A binder for this site on an archaeal winged helix-turn-helix domain-containing protein faces two kinds of chemistry at once. Arginine, lysine and glutamate project from one helix, and burying their charges is costly unless polar partners replace the water they lose. Close by, a second helix and a loop offer aromatic and aliphatic surfaces, where shape matters more.

The target sequence is: MAEELKDRILKFLEDKRGQKFNIRAISKELGISYATCLKWVEVLIAENKIKVEDYGNIKLVWVEENERPSGEN

The starting binder is an antibody Fv: VH: QVQLQESGPGLVEPSGTLSLTCAVSGGSISDNDIWTWVRQTPGTGLEWIGEIWYGGRTDYNPSLKSRVTISVDKSKNQFSLKLSSVIAADTAAYYCAREPNGLVFYDYWGQGTLVTVSS VL: DIQMTQSPSSLSASVGDRVSITCRASQNIDDFLNWYQQKPGKAPKLLINAASNLQSGVPSRVSGSGSGTDFTLTISSLQSEDFATYYCQQFADNPWTFGQGTKVEIK

This is the structural model for those sequences.
Amino acid sequence: MAEELKDRILKFLEDKRGQKFNIRAISKELGISYATCLKWVEVLIAENKIKVEDYGNIKLVWVEENERPSGEN
Amino acid sequence: QVQLQESGPGLVEPSGTLSLTCAVSGGSISDNDIWTWVRQTPGTGLEWIGEIWYGGRTDYNPSLKSRVTISVDKSKNQFSLKLSSVIAADTAAYYCAREPNGLVFYDYWGQGTLVTVSS
Amino acid sequence: DIQMTQSPSSLSASVGDRVSITCRASQNIDDFLNWYQQKPGKAPKLLINAASNLQSGVPSRVSGSGSGTDFTLTISSLQSEDFATYYCQQFADNPWTFGQGTKVEIK
């Protein structure tokens, strides 16, 4: 299912909290097309589940470390 | 400024192995860059052969996957291409190229080297 | 594989002319398309990333447009340094594929 891909992307980023990834790296790690990966990453950004730094021609995305806003430490 | 330069034999016998090296200068092979081989013929135009990522992971064009190997030598700041069991259709100009930071484009290319498979 | 078809294969034009080159993808690729310029004996040079984003150092007379399956590269007033072969390239899915090229020649 398409939502299962969204969940896989989120889980990958949660397993790597604090690390920033470009779309190309995520797509390679999960074995999905660049287009599909970007589409779900943009959904996750819109849902406020991941952070983004957008430089126009590059997006870096990550899940924050659990130290201050909402998680442990 | 980053420069890439291909080297290797320009003539390969049929069924032999095409072997090329791309030397990188003015920069270093880095964690985020992807190093790529592309070839060009008048008949097929530009064709992506494959790539190697910083950590050694490779991805190859399915049409060539059984015959292609790309590797990196970080100590020499080089990466290489081997294409086995060559045929006349493998005659092409071979380019190496860099995809910076996974930005999905090639910003630096080598000058290209012609490899001929004699029949 | 996603096939990229360029049109025309070649064109003849004069300095000052407006030229347009098209690229068609065999399936939707959103805006995941690059344009390269290649002069004889030289490596390709990136002009445009993601359909419309002009690269640094590329003159503003060069522009790109389109999304989905149909894309256009336009040179609004052709200069002598623009006589070259132009390639589109998709990055929506592997293997990344190129159009067959469009040669822009001096009339």

The prefixes H: and L: mark the heavy and light chains, each numbered sequentially, and target residues have no prefix. All structures and effects on binding come from computation, with nothing measured.

In the starting model, R24 forms salt bridges with H:E51 and H:E99, while H:I34, H:W53, H:V104 and L:W96 pack around it. K28 pairs with H:D59, and E29 with H:R57. L:F32, L:F91 and H:V104 meet Y34, and the backbone of L:A92 hydrogen-bonds to that of Y34 and A35. Each trial is compared with the incumbent, the best design so far.

Trial 1 combines H:D59G with L:N94F and is predicted to diminish binding. Glycine removes the CDR-H2 carboxylate that pairs with K28, and phenylalanine adds bulk at a CDR-L3 position that had no stable contact. The variant cannot be placed reliably on the target, so the lost salt bridge is only a plausible cause.

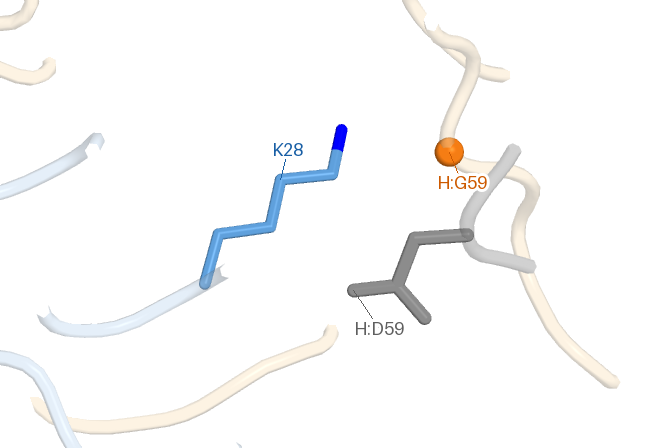
H:D59G is shown with target K28, with the old side chain in gray, the new one in orange and target residues in blue. Dashes in these pictures mark polar contacts in a single prediction; the text goes by what most predictions agree on, which may be fewer bonds.

In trial 2, L:F32K and L:A92F together are predicted to diminish binding. The CDR-L1 phenylalanine covered Y34, A35 and L38, a largely nonpolar patch with little to offer a lysine's charge. A ring at L:92 could also crowd the close approach that its backbone hydrogen bonds require. Both explanations are inferences, since no dependable pose emerges.

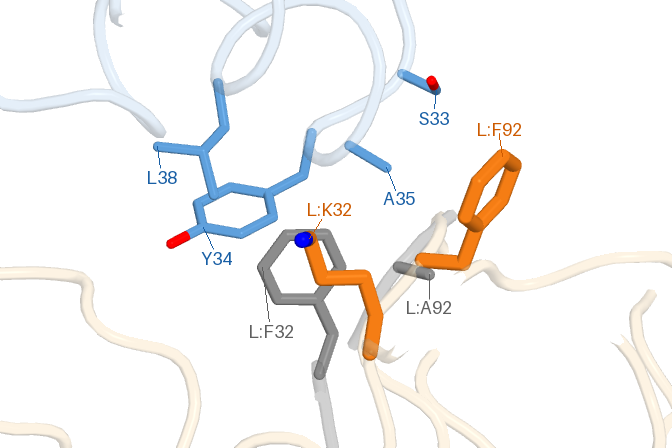
L:A92F and L:F32K are shown with target S33, Y34, A35 and L38.

Trial 3 pairs H:D59F with H:G102V, and the prediction is diminished binding. K28 again loses its aspartate, while a branched side chain replaces a CDR-H3 glycine that only grazed N22 and R24. The binding mode is uncertain here too, and the two effects cannot be separated.

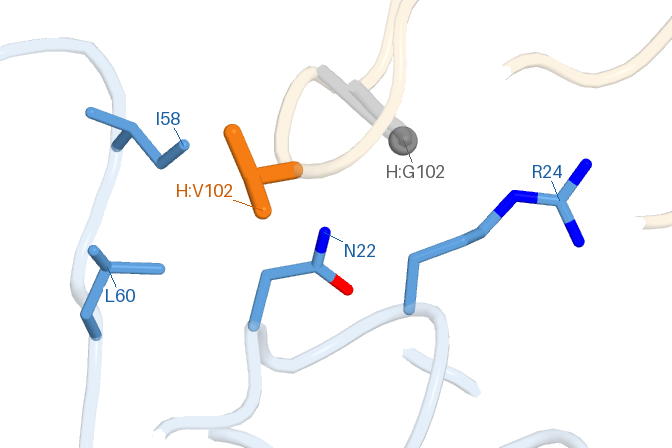
H:G102V is shown with target N22, R24, I58 and L60, with the variant laid onto the earlier design's pose.

The CDR-L3 substitutions of trial 4, L:F91Y and L:N94D, are predicted to boost binding greatly. Tyrosine keeps the aromatic packing against Y34 and adds a hydroxyl. Aspartate turns an idle position into a salt-bridge partner for K28, which suits this basic part of the site. Elsewhere, H:R57 gains a hydrogen bond to the K28 backbone, and H:N101 gains one to N22. Neither substitution can take sole credit, and both pass into the new incumbent.

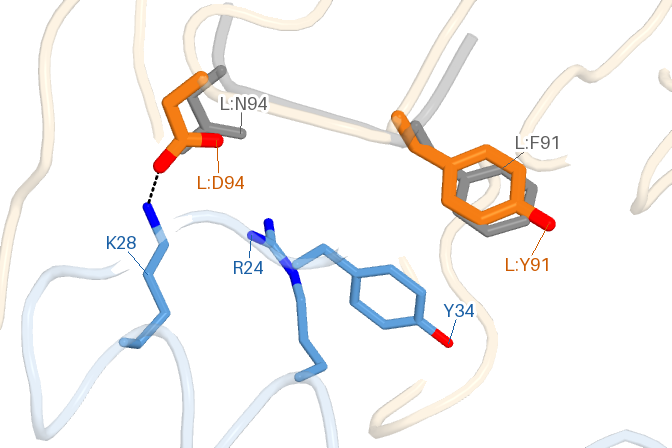
L:N94D and L:F91Y are shown with target R24, K28 and Y34.

Trial 5 introduces H:G102W and L:F32L, which are predicted to diminish binding. The new tryptophan packs against R24, A25 and K28 and hydrogen-bonds to N22 through its backbone. However, H:W53 loses its packing on R24 and A25, and H:R57 its bond to K28, suggesting that the added ring displaces existing contacts. The leucine keeps Y34 and A35 but falls short of L38.

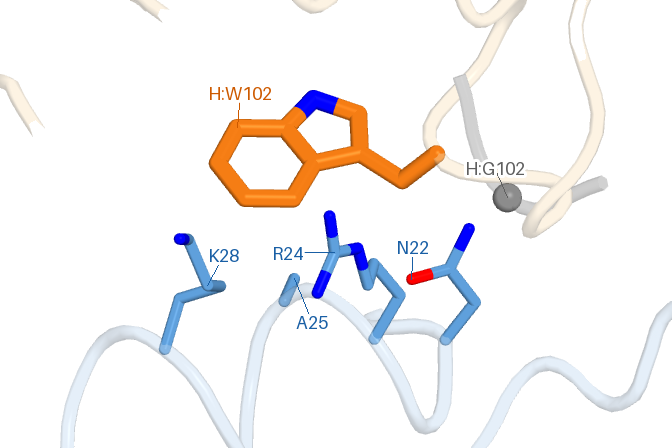
H:G102W is shown with target N22, R24, A25 and K28.

With H:R57K and L:F32L, trial 6 is predicted to boost binding, and both substitutions are carried forward. The contacts do not explain the gain. Lysine gives up arginine's hydrogen bond and packing with K28 and only brushes E29, leucine again misses L38, and the salt bridge from L:D94 to K28 disappears. Because this design shares its leucine with trial 5, the tryptophan becomes the likelier liability there.

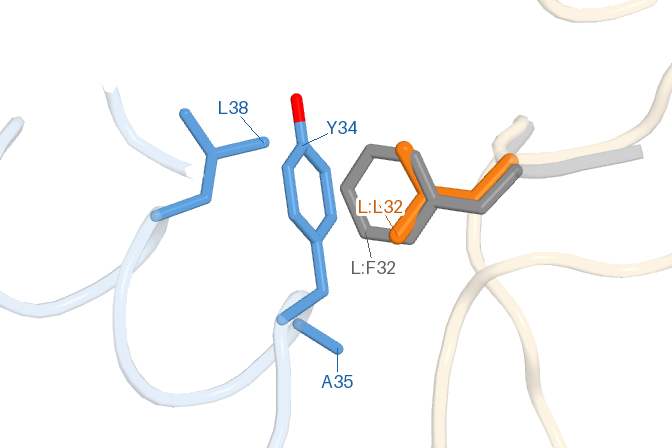
L:F32L is shown with target Y34, A35 and L38.

Trial 7 makes L:Y91V and L:W96Q and is predicted to diminish binding sharply. The two CDR-L3 rings lay against Y34 and R24 respectively, and their smaller replacements hardly reach those residues. L:D94 regains its bridge to K28, and H:N101 trades its bond to N22 for one to the N57 backbone. These adjustments apparently cannot replace the broad faces that aromatic rings present to a tyrosine and an arginine.

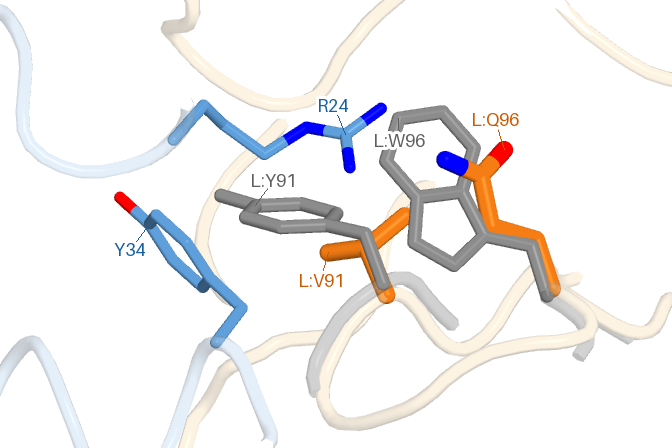
L:Y91V and L:W96Q are shown with target R24 and Y34.

For trial 8, H:D59L with H:V104L, the prediction is greatly diminished binding. Leucine at H:104 packs on R24 and Y34 as valine did, whereas leucine at H:59 leaves only a glancing contact in place of the K28 salt bridge. The missing carboxylate is the likelier cause, consistent with glycine and phenylalanine at this position, although each came with a second substitution.

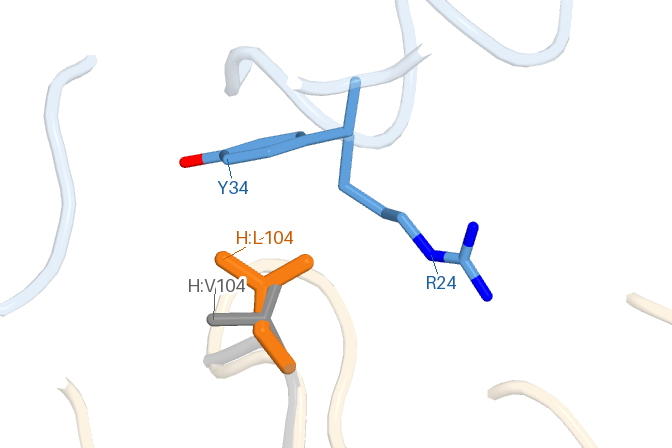
H:V104L is shown with target R24 and Y34.

Trial 9 brings H:D31S in CDR-H1 and H:Y54N in CDR-H2, together predicted to boost binding. Neither original residue holds a steady contact, nor does the serine, and the asparagine merely skims E29. Direct contacts therefore say little about the gain, which may reflect a small adjustment of the loops. This design becomes the incumbent, and in its model H:K57 forms a salt bridge with E29.

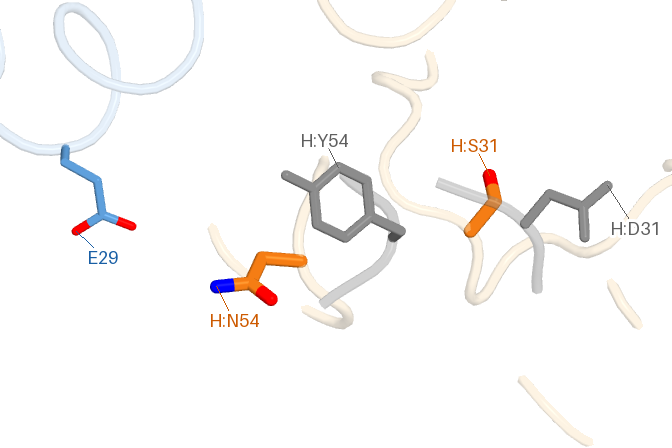
H:Y54N and H:D31S are shown with target E29.

In trial 10, the pair H:L103M and L:L32Y is predicted to diminish binding. Tyrosine restores the contact with L38 while keeping Y34 and A35. Methionine, however, exchanges leucine's packing on N57 and I58 for faint contacts with R24 and N57, and H:V104 comes away from R24. Reaching L38 seems not to repay a looser fit of CDR-H3.

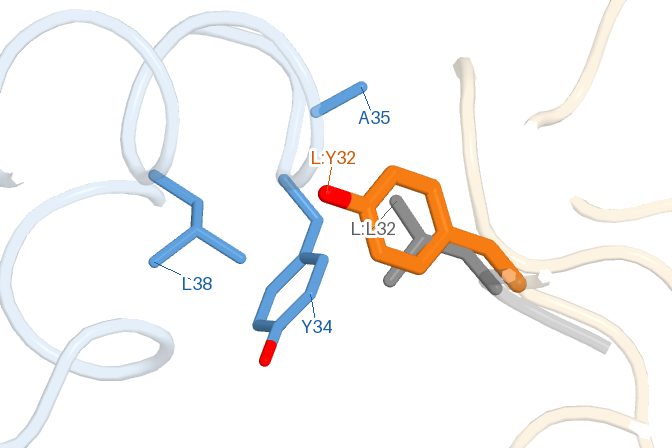
L:L32Y is shown with target Y34, A35 and L38.

H:N54P and L:Y91M, tested in trial 11, are predicted to diminish binding substantially. Methionine scarcely meets Y34, echoing valine and suggesting that L:91 needs a ring. Proline loses the light touch on E29 and may constrain CDR-H2. Although H:W53 recovers R24 and A25, K28 loses both H:I34 and its salt bridge with H:E51, and the H:N101 hydrogen bond to N22 is lost.

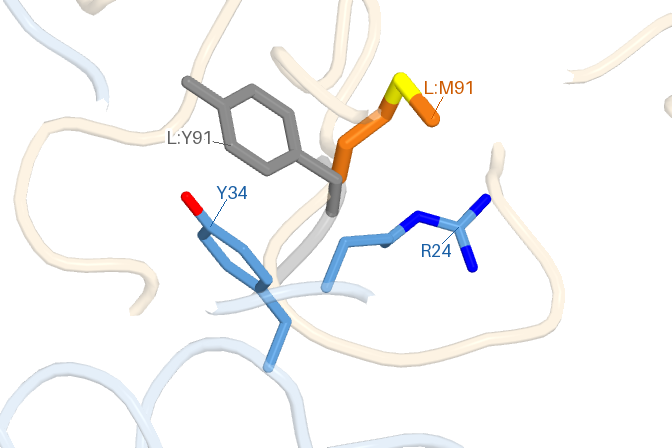
L:Y91M is shown with target R24 and Y34.

Trial 12 joins H:E99R to H:G102L and is predicted to diminish binding severely. Reversing the charge at H:99 replaces a salt bridge to R24 with a nearby positive group, which should repel it. R24 finds a new partner in L:D94 but loses packing from H:I34 and H:V104. The leucine's new contacts with I58 and L60 apparently do not offset this disruption.

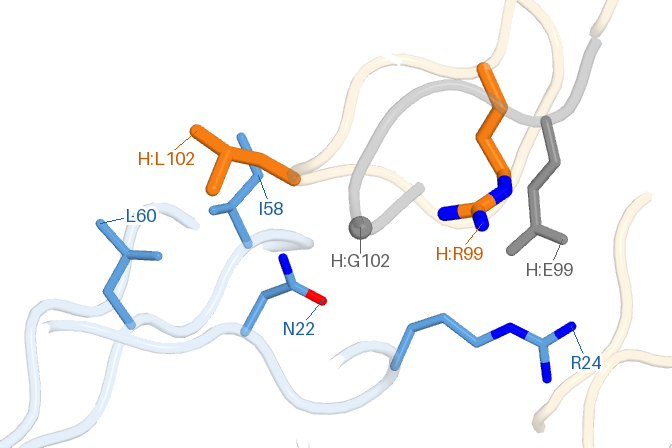
H:G102L and H:E99R are shown with target N22, R24, I58 and L60.

A steep drop in binding is predicted for trial 13, H:K57N with H:G102Q. The short, neutral asparagine loses the salt bridge to E29. Glutamine packs on R24 and A25, but H:I34 leaves R24, and H:N101 now bonds to N22 through its backbone instead of its side chain. As with tryptophan and leucine at H:102, new packing comes at the expense of contacts already in place.

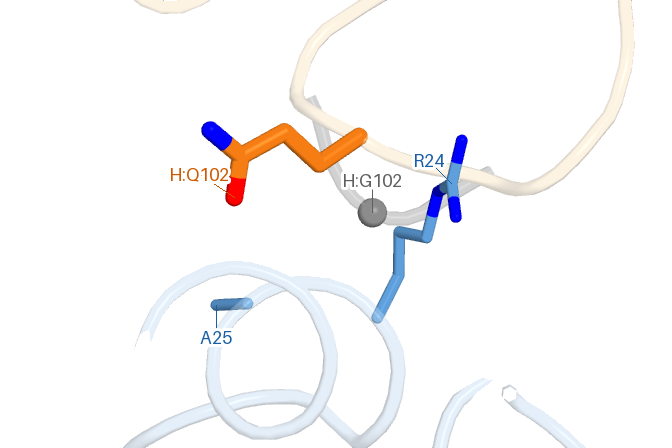
H:G102Q is shown with target R24 and A25, with the old binder laid onto the new pose.

Trial 14 installs H:V104Y and L:L32W, a combination predicted to diminish binding greatly. Both original residues pack against Y34, and the valine also meets R24. Two large rings may overfill this shared space, but the variant yields no trustworthy pose in which to check.

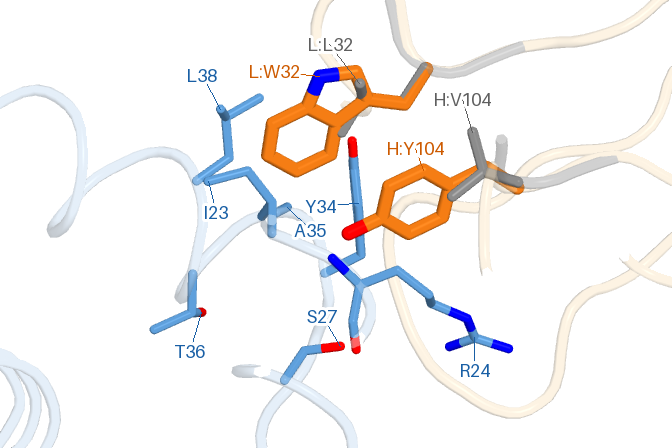
H:V104Y and L:L32W are shown with target I23, R24, S27, Y34, A35, T36 and L38, with the variant laid onto the earlier design's pose.

In trial 15, H:L103E and L:W96K are predicted to diminish binding markedly. Glutamate keeps the contact with I58 but loses N57, and it brings a charge to a nonpolar side chain. Lysine replaces the indole beside R24 with a like charge, probably adding repulsion to the loss of packing.

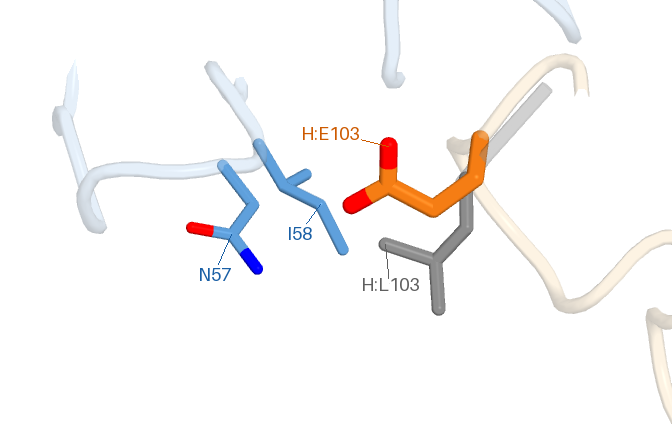
H:L103E is shown with target N57 and I58.

The best design is the incumbent from trial 9, carrying H:D31S, H:Y54N, H:R57K, L:F32L, L:F91Y and L:N94D. Its interface is modelled with confidence, and it is predicted to bind far better than the starting antibody.

Its sequences are: VH: QVQLQESGPGLVEPSGTLSLTCAVSGGSISSNDIWTWVRQTPGTGLEWIGEIWNGGKTDYNPSLKSRVTISVDKSKNQFSLKLSSVIAADTAAYYCAREPNGLVFYDYWGQGTLVTVSS VL: DIQMTQSPSSLSASVGDRVSITCRASQNIDDLLNWYQQKPGKAPKLLINAASNLQSGVPSRVSGSGSGTDFTLTISSLQSEDFATYYCQQYADDPWTFGQGTKVEIK

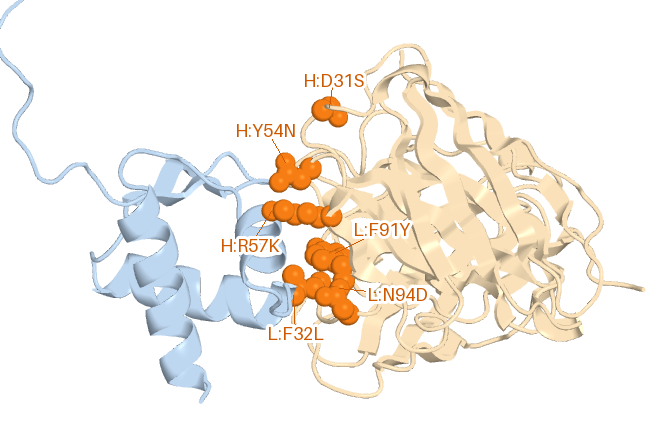
The whole final complex is shown with the target in pale blue, the binder in pale orange and the side chains that differ from the start as orange spheres.

The predictions favor a binder that answers the target's charges and packs closely around them, though paired substitutions leave each single preference an inference. R24 is best served by acids at H:51 and H:99, with tryptophan at L:96 and aliphatic residues at H:34 and H:104 alongside. K28 takes carboxylates from H:51 and H:59 and packing from H:I34 and H:W53, while E29 takes a long basic side chain at H:57. Aspartate at L:94 belongs to the favored design, although its salt bridge comes and goes.

On the less polar side, the models favor an aromatic ring at L:91 against Y34, leucine at L:32 over Y34 and A35, and alanine at L:92 with its backbone hydrogen bonds intact. L:D93 rests against S33, H:N101 bonds to N22, and leucine at H:103 fits N57 and I58. The changes to avoid are positive charge beside R24, loss of the acid at H:59, removal of the CDR-L3 rings, added bulk on both sides of Y34 at once, and larger residues in place of H:G102.